# Designing a minibinder for a bacterial Pleckstrin homology domain

The target is a bacterial Pleckstrin homology domain-containing protein from Bacillota, possibly a single domain of it.

Target sequence: MEQIGNKKIFNFYGETDIPKHLIGFVGQYEQPLFAVKTVRDVALFTDKKILLCDKQGITGKKVEYYAVPYSKIVTYAIETAGHFDMDSEIKLFLTGGIEVEMKFLKGKNMDLLLKKVFDVINNYVTM

Starting binder: GDEELEKFMNGFNVDQLELIAYDLVQELERREDILKALLKAGAPEADIERARNIVKTVRYLALRWIAKLDEKKAQ

The predicted pose of the binder on its target:
Amino acid sequence: MEQIGNKKIFNFYGETDIPKHLIGFVGQYEQPLFAVKTVRDVALFTDKKILLCDKQGITGKKVEYYAVPYSKIVTYAIETAGHFDMDSEIKLFLTGGIEVEMKFLKGKNMDLLLKKVFDVINNYVTM
Amino acid sequence: GDEELEKFMNGFNVDQLELIAYDLVQELERREDILKALLKAGAPEADIERARNIVKTVRYLALRWIAKLDEKKAQ
């Protein structure tokens, strides 16, 4: 099956405080865990889903809130940077041929962030 | 690093820095895809090395601009 327009790519470059305006996307029995900076916005990890905030267009006034429940991840893969010129990434494979790529831009403490993100996904996908 | 680049980056506001950093990370992805394809194809070593150097340069620039963006967002 050919994937056309089904790939979303997010570039993570650091952990950040959970933005208060995202609490409204967290359910009553859902626990927010941590947030990760992306170039244009943020990703929020909870005990039930990954909420990927994707600023749209040149002005950035529209934001897409893309939710990936751990229960809807079919398979996932981690590719560690074995070569200096490539970033580590985590790939999520969803139903309908949808892929989400989370690239960890090389920089200070990215190995720790990569491990933290992978551990959360690994823990909640296999529950 | 390069003091001239740092001074140049200081002349941009947060919205401009965000767009520049975003464009650079998209270029980085494109260049990484090219390198990956060359490695898969077993391309000549000279071509692979050139692609590696481009990726390295684009990554360096992306990280410099992201750092400036992050600095100005904290002000």

All structures and binding effects described here come from computational prediction, and none from measurement at the bench.

## Binder helices beside the target's lysines

Step 1 makes E29V+K36L in helix 2 and gives a better predicted binder than the start. Position 29 shifts from target I9 to target K103, while position 36 trades a salt bridge with target E89 for a glancing contact with target H83 and M86. Nonpolar side chains may suit this stretch, though neither substitution is tested alone. This design becomes the template, the best so far, on which the next substitutions are made and judged.

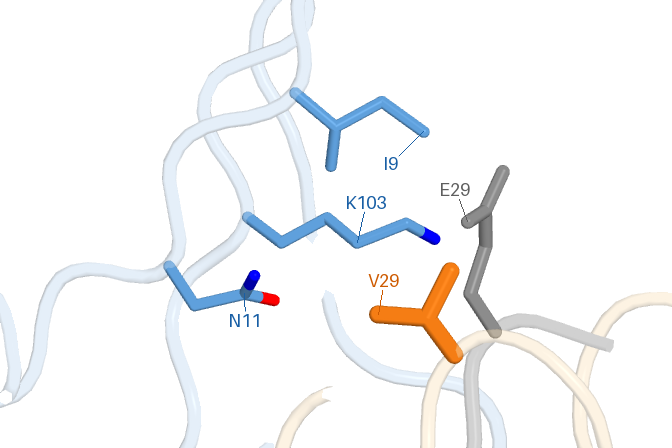
Binder E29V near target I9, N11 and K103, with the old side chain in gray, the new one in orange and target residues in blue. Only one of the repeated predictions is pictured each time, with dashes for its possible hydrogen bonds; some don't hold up in repeat predictions, and the text doesn't count them.

Step 2, A67D in helix 3, yields a better predicted binder. Binder A67 has no consistent partner, whereas D67 forms a salt bridge with target K108, and binder L63 now rests against target L105. The new charge pair is the likely benefit, and D67 joins the template.

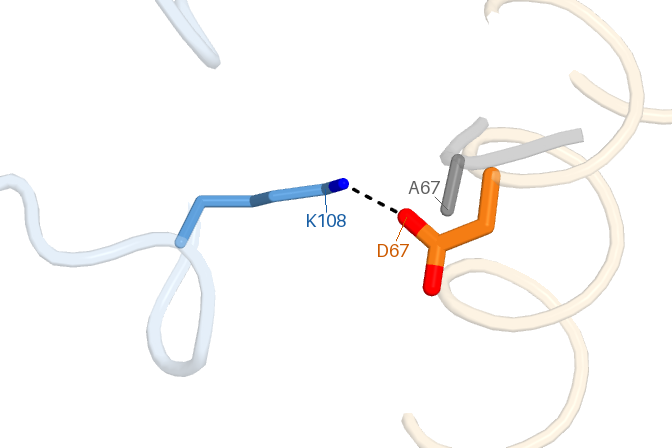
Binder A67D beside target K108.

## Helix 2 along the target's loops

Step 3 introduces V25H+E32W, and the result is a far poorer predicted binder. In the template, V25 lies against target N11. Binder E32 sits on target M86 and D87, hydrogen-bonds to the D87 backbone and pairs with target K103, although its charge is close to that of D87. The variant cannot be placed reliably, so crowding by the larger rings is only a guess. The template stays.

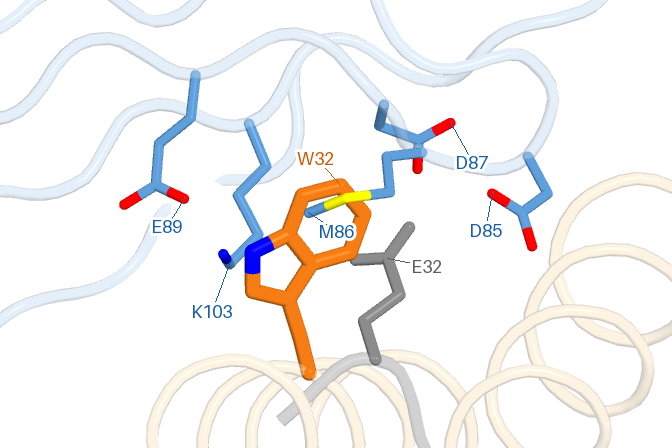
Binder E32W with target D85, M86, D87, E89 and K103.

With E18D+Y22W+E32N, step 4 produces a much poorer predicted binder, which is dropped. Template E18 touches target V39 and R40 and forms a salt bridge with target K55, while binder Y22 leans on target R40. The shorter side chains at 18 and 32 may fall short of their partners, but there is no trustworthy complex in which to check.

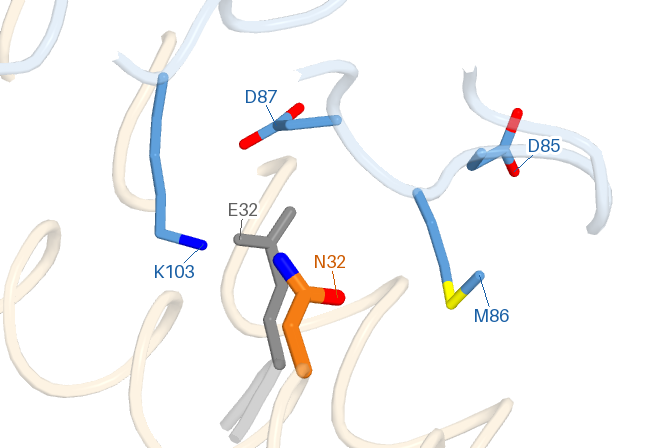
Binder E32N with target D85, M86, D87 and K103.

Step 5 tests E32Q, and predicted binding is essentially unchanged. Q32 keeps the contact with target M86 and hydrogen-bonds to target D87 and the D85 backbone. Binder Y22 and Q26 also gain hydrogen bonds, to the target's M1 backbone and E2 respectively. The amide removes both the repulsion from D87 and the salt bridge with target K103, and these effects may cancel. The template keeps E32.

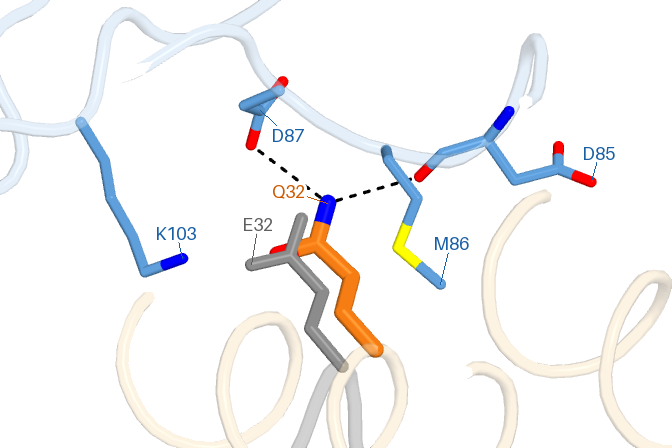
Binder E32Q with target D85, M86, D87 and K103.

Step 6 combines A21L+L35E+L39V into a far poorer predicted binder. In the template, these positions make nonpolar contacts with target V39, M86 and F84 respectively. Extra bulk at 21, a charge at 35 or shorter reach at 39 could each be harmful, but the variant's placement is too uncertain to say. None is kept.

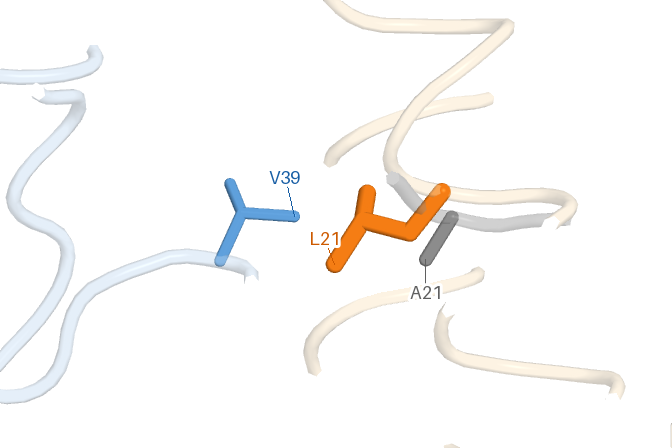
Binder A21L beside target V39.

Step 7, L19I+E32H, makes a poorer predicted binder and is set aside. Binder L19 only grazes target R40 and I58, and I19 has no lasting contact. H32 stays against target M86 and D87 and hydrogen-bonds to the D85 backbone, without the salt bridge to target K103. Q32 loses that bridge at no net cost, so its absence alone does not explain the decline.

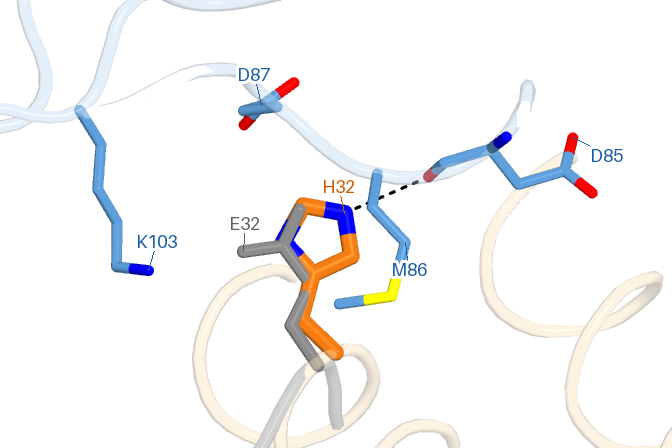
Binder E32H with target D85, M86, D87 and K103.

## The target's 105–108 loop and R40

In step 8, L63F gives a poorer predicted binder. Binder L63 sits against target L105, G107 and K108, and the phenyl ring extends this to target Y13 and K106. Meanwhile, binder E32 loses its salt bridge with target K103, which may outweigh the broader packing. L63 stays in the template.

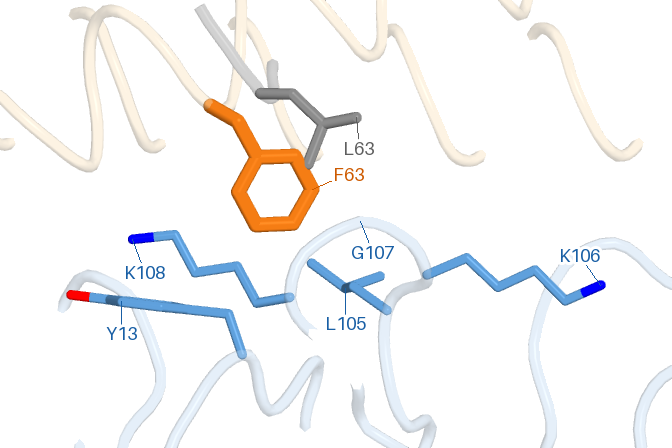
Binder L63F with target Y13, L105, K106, G107 and K108.

Step 9 makes Y22D, and the design is a far poorer predicted binder. The tyrosine lies against target R40, and without it no dependable binding mode emerges. An aspartate could in principle pair with arginine, so the result suggests that the ring's reach and packing surface count for more here than an opposite charge. Y22 is retained.

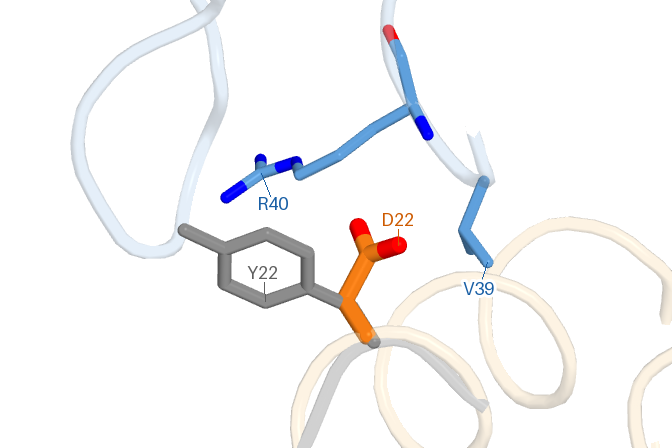
Binder Y22D, laid onto the earlier design's pose, with target V39 and R40.

Step 10, Y22D+L39M, is also a much poorer predicted binder and is discarded. It alters the residues that meet target R40 and F84, and the complex is again uncertain. Y22D is enough to cause such a loss, so little is learned about M39.

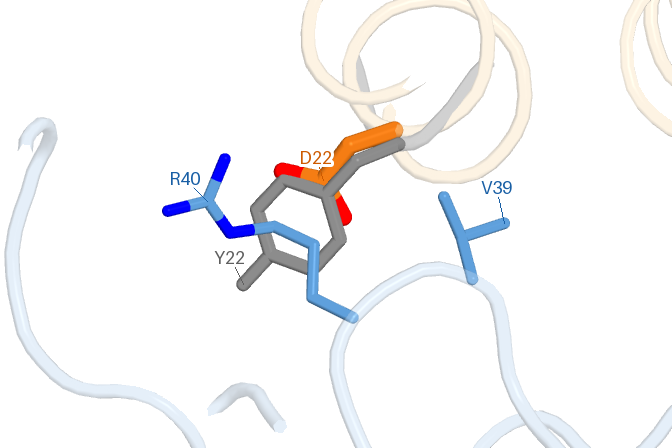
Binder Y22D with target V39 and R40.

## The target's acidic loop and the surface around N11

Step 11 brings together E32Q+R52A+L63F, giving a better predicted binder and a new template. Q32 again hydrogen-bonds to target D87 and the D85 backbone. Where binder R52 rested on target D85, A52 just brushes it and H83. F63 covers target Y13, L105, K106 and G107. Elsewhere, binder E18 gains a salt bridge with target R40, L36 settles on target M86, and R59 hydrogen-bonds to the target's K106 backbone.

Alone, E32Q is neutral and L63F is unfavorable, while R52A has no separate test. The alanine may give the helices room to settle, or F63 may be easier to accept once position 32 no longer relies on a salt bridge. The gain can be credited only to the combination.

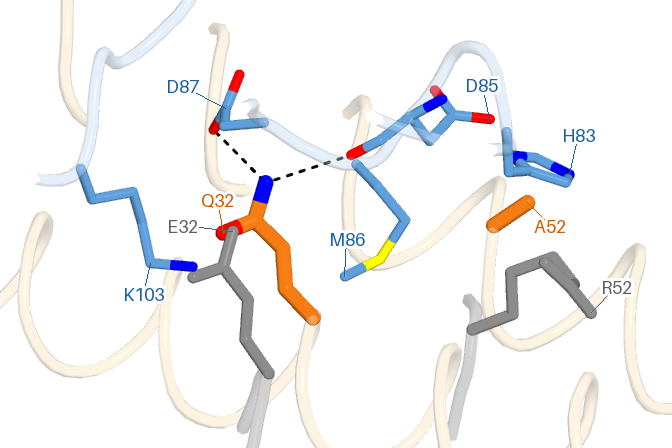
Binder E32Q+R52A with target H83, D85, M86, D87 and K103.

V25I, in step 12, leaves a poorer predicted binder. Valine and isoleucine both contact target N11 and L105, so the contacts do not explain the difference. There may be little room for an extra carbon. The template keeps V25.

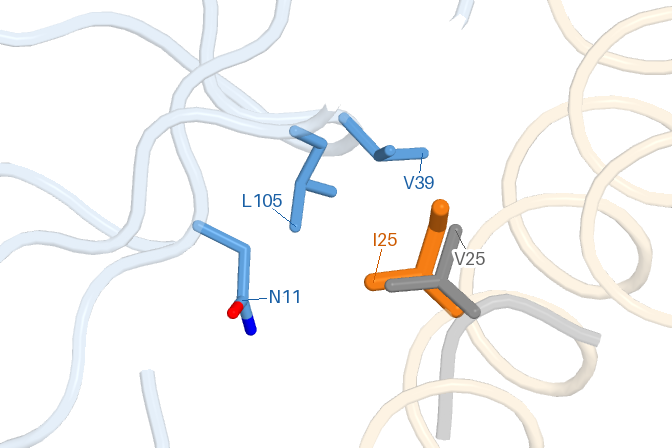
Binder V25I with target N11, V39 and L105.

Step 13 tries L19D+F63D and returns a far poorer predicted binder. D19 adds a salt bridge with target R40 where leucine had no regular contact, but D63 retains only a faint touch on target K106. The salt bridges from binder E18 to target R40 and from binder K56 to target D85 disappear, as does the hydrogen bond from binder R59 to the K106 backbone. Losing the ring's packing is plausibly costly, and D19 may merely take R40 from E18. Both substitutions are dropped.

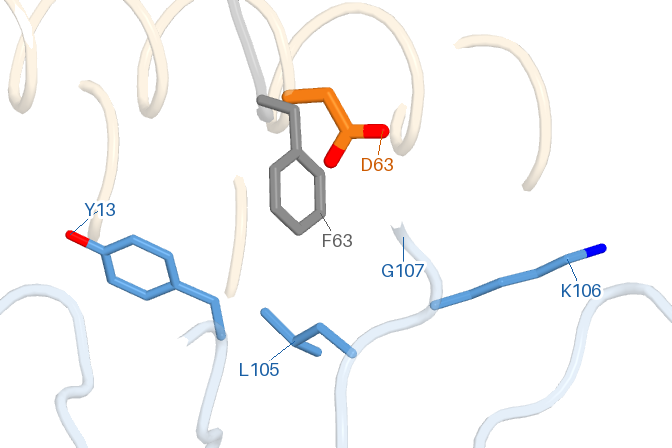
Binder F63D with target Y13, L105, K106 and G107.

Step 14, V25I+Q26R+K56E, results in a much poorer predicted binder. Binder Q26 hydrogen-bonds to target E2 and N11, whereas R26 hardly reaches E2. K56E turns a salt bridge with target D85 into a close approach of like charges. I25 adds contact with target V39, while binder A21 loses it and binder E18 leaves target R40. The polar changes probably add to the cost of V25I, and the template stands.

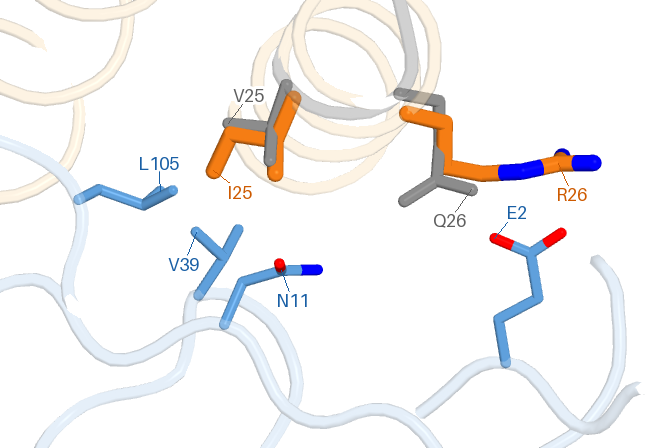
Binder V25I+Q26R with target E2, N11, V39 and L105.

## Helix 3 from target Y13 to D87

Step 15 makes A21M+I66F, a far poorer predicted binder. Template A21 and I66 share target V39, and I66 also meets target Y13. F66 keeps those partners and reaches target L105, but M21 only skims V39. Binder F63 loses Y13 and binder E18 loses target R40, although binder L19 picks up target I58. The larger side chains may together overfill this patch, and neither is carried forward.

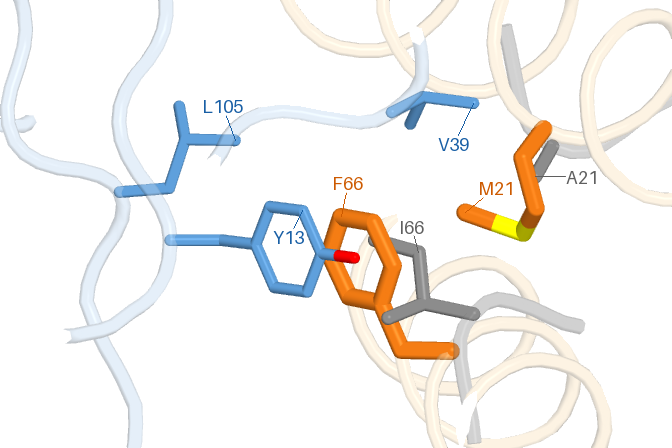
Binder A21M+I66F with target Y13, V39 and L105.

In step 16, Y22D+Q32T+R59Q gives a much poorer predicted binder and is rejected. Template R59 forms a salt bridge with target D87 and hydrogen-bonds to the backbones of target D85 and K106, while binder Q32 holds the same acidic loop. The variant has no credible docked arrangement. Because Y22D has that effect alone, the other substitutions cannot be judged.

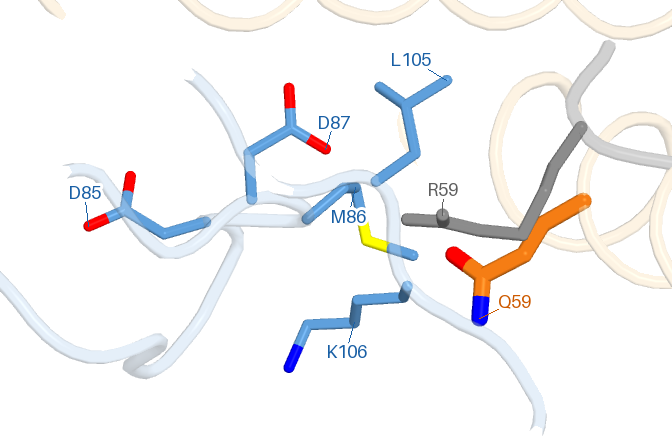
Binder R59Q with target D85, M86, D87, L105 and K106.

Step 17 applies L19W+A52T+R59H, and a far poorer predicted binder results. W19 makes marginal contact with target I58, as T52 does with target F84 and D85. H59 keeps hold of target K106 but lets go of D85 and D87. Binder K56 loses its salt bridge with D85 and binder F63 leaves target K106 and G107, though binder E18 gains target V39. Histidine, shorter and mostly neutral, seems unable to span both loops, but its share of the loss is not isolated. The template is unchanged.

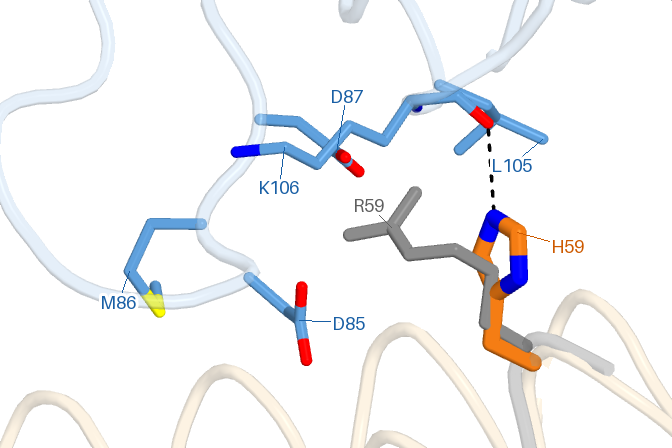
Binder R59H with target D85, M86, D87, L105 and K106.

## The whole interface

The best design comes from step 11. It carries E29V+E32Q+K36L+R52A+L63F+A67D and is a far better predicted binder than the start, with a confidently modelled interface.

Final binder: GDEELEKFMNGFNVDQLELIAYDLVQELVRRQDILLALLKAGAPEADIERAANIVKTVRYLAFRWIDKLDEKKAQ

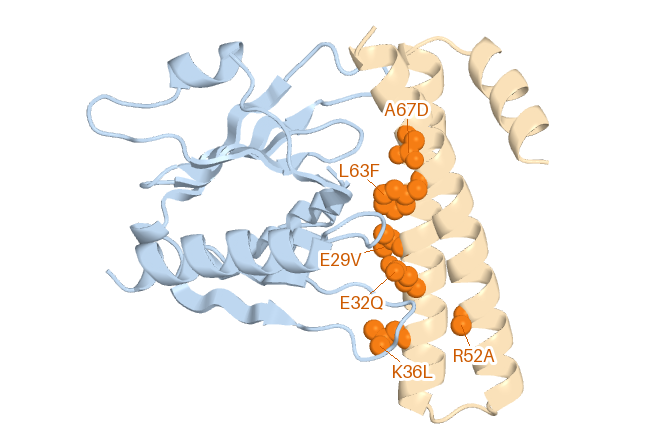
The final complex, with the target in pale blue, the binder in pale orange and side chains that differ from the start as orange spheres.

On binder helix 2, the predictions favor tyrosine at 22 against target R40 and a compact valine at 25 against target N11 and L105. With less direct support, they favor alanine at 21, nonpolar side chains at 29, 35, 36 and 39, and hydrogen-bonding glutamine at 26. Position 32 accepts glutamate or glutamine beside the acidic loop. On helix 3, nonpolar residues at 63 and 66 cover target Y13, V39 and L105, with F63 favored only alongside Q32 and A52.

The favored charges complement the target locally. Binder K56 and R59 face target D85 and D87. Binder E18 pairs with target R40 and K55, D67 with target K108, and the untested D70 with target K37. The predictions argue against aspartate at 22 and extra bulk at 25. On the weaker evidence of combined substitutions, they also disfavor acids at 35, 56 or 63, rings at 32, larger side chains at 21 and 66, and shorter ones at 59.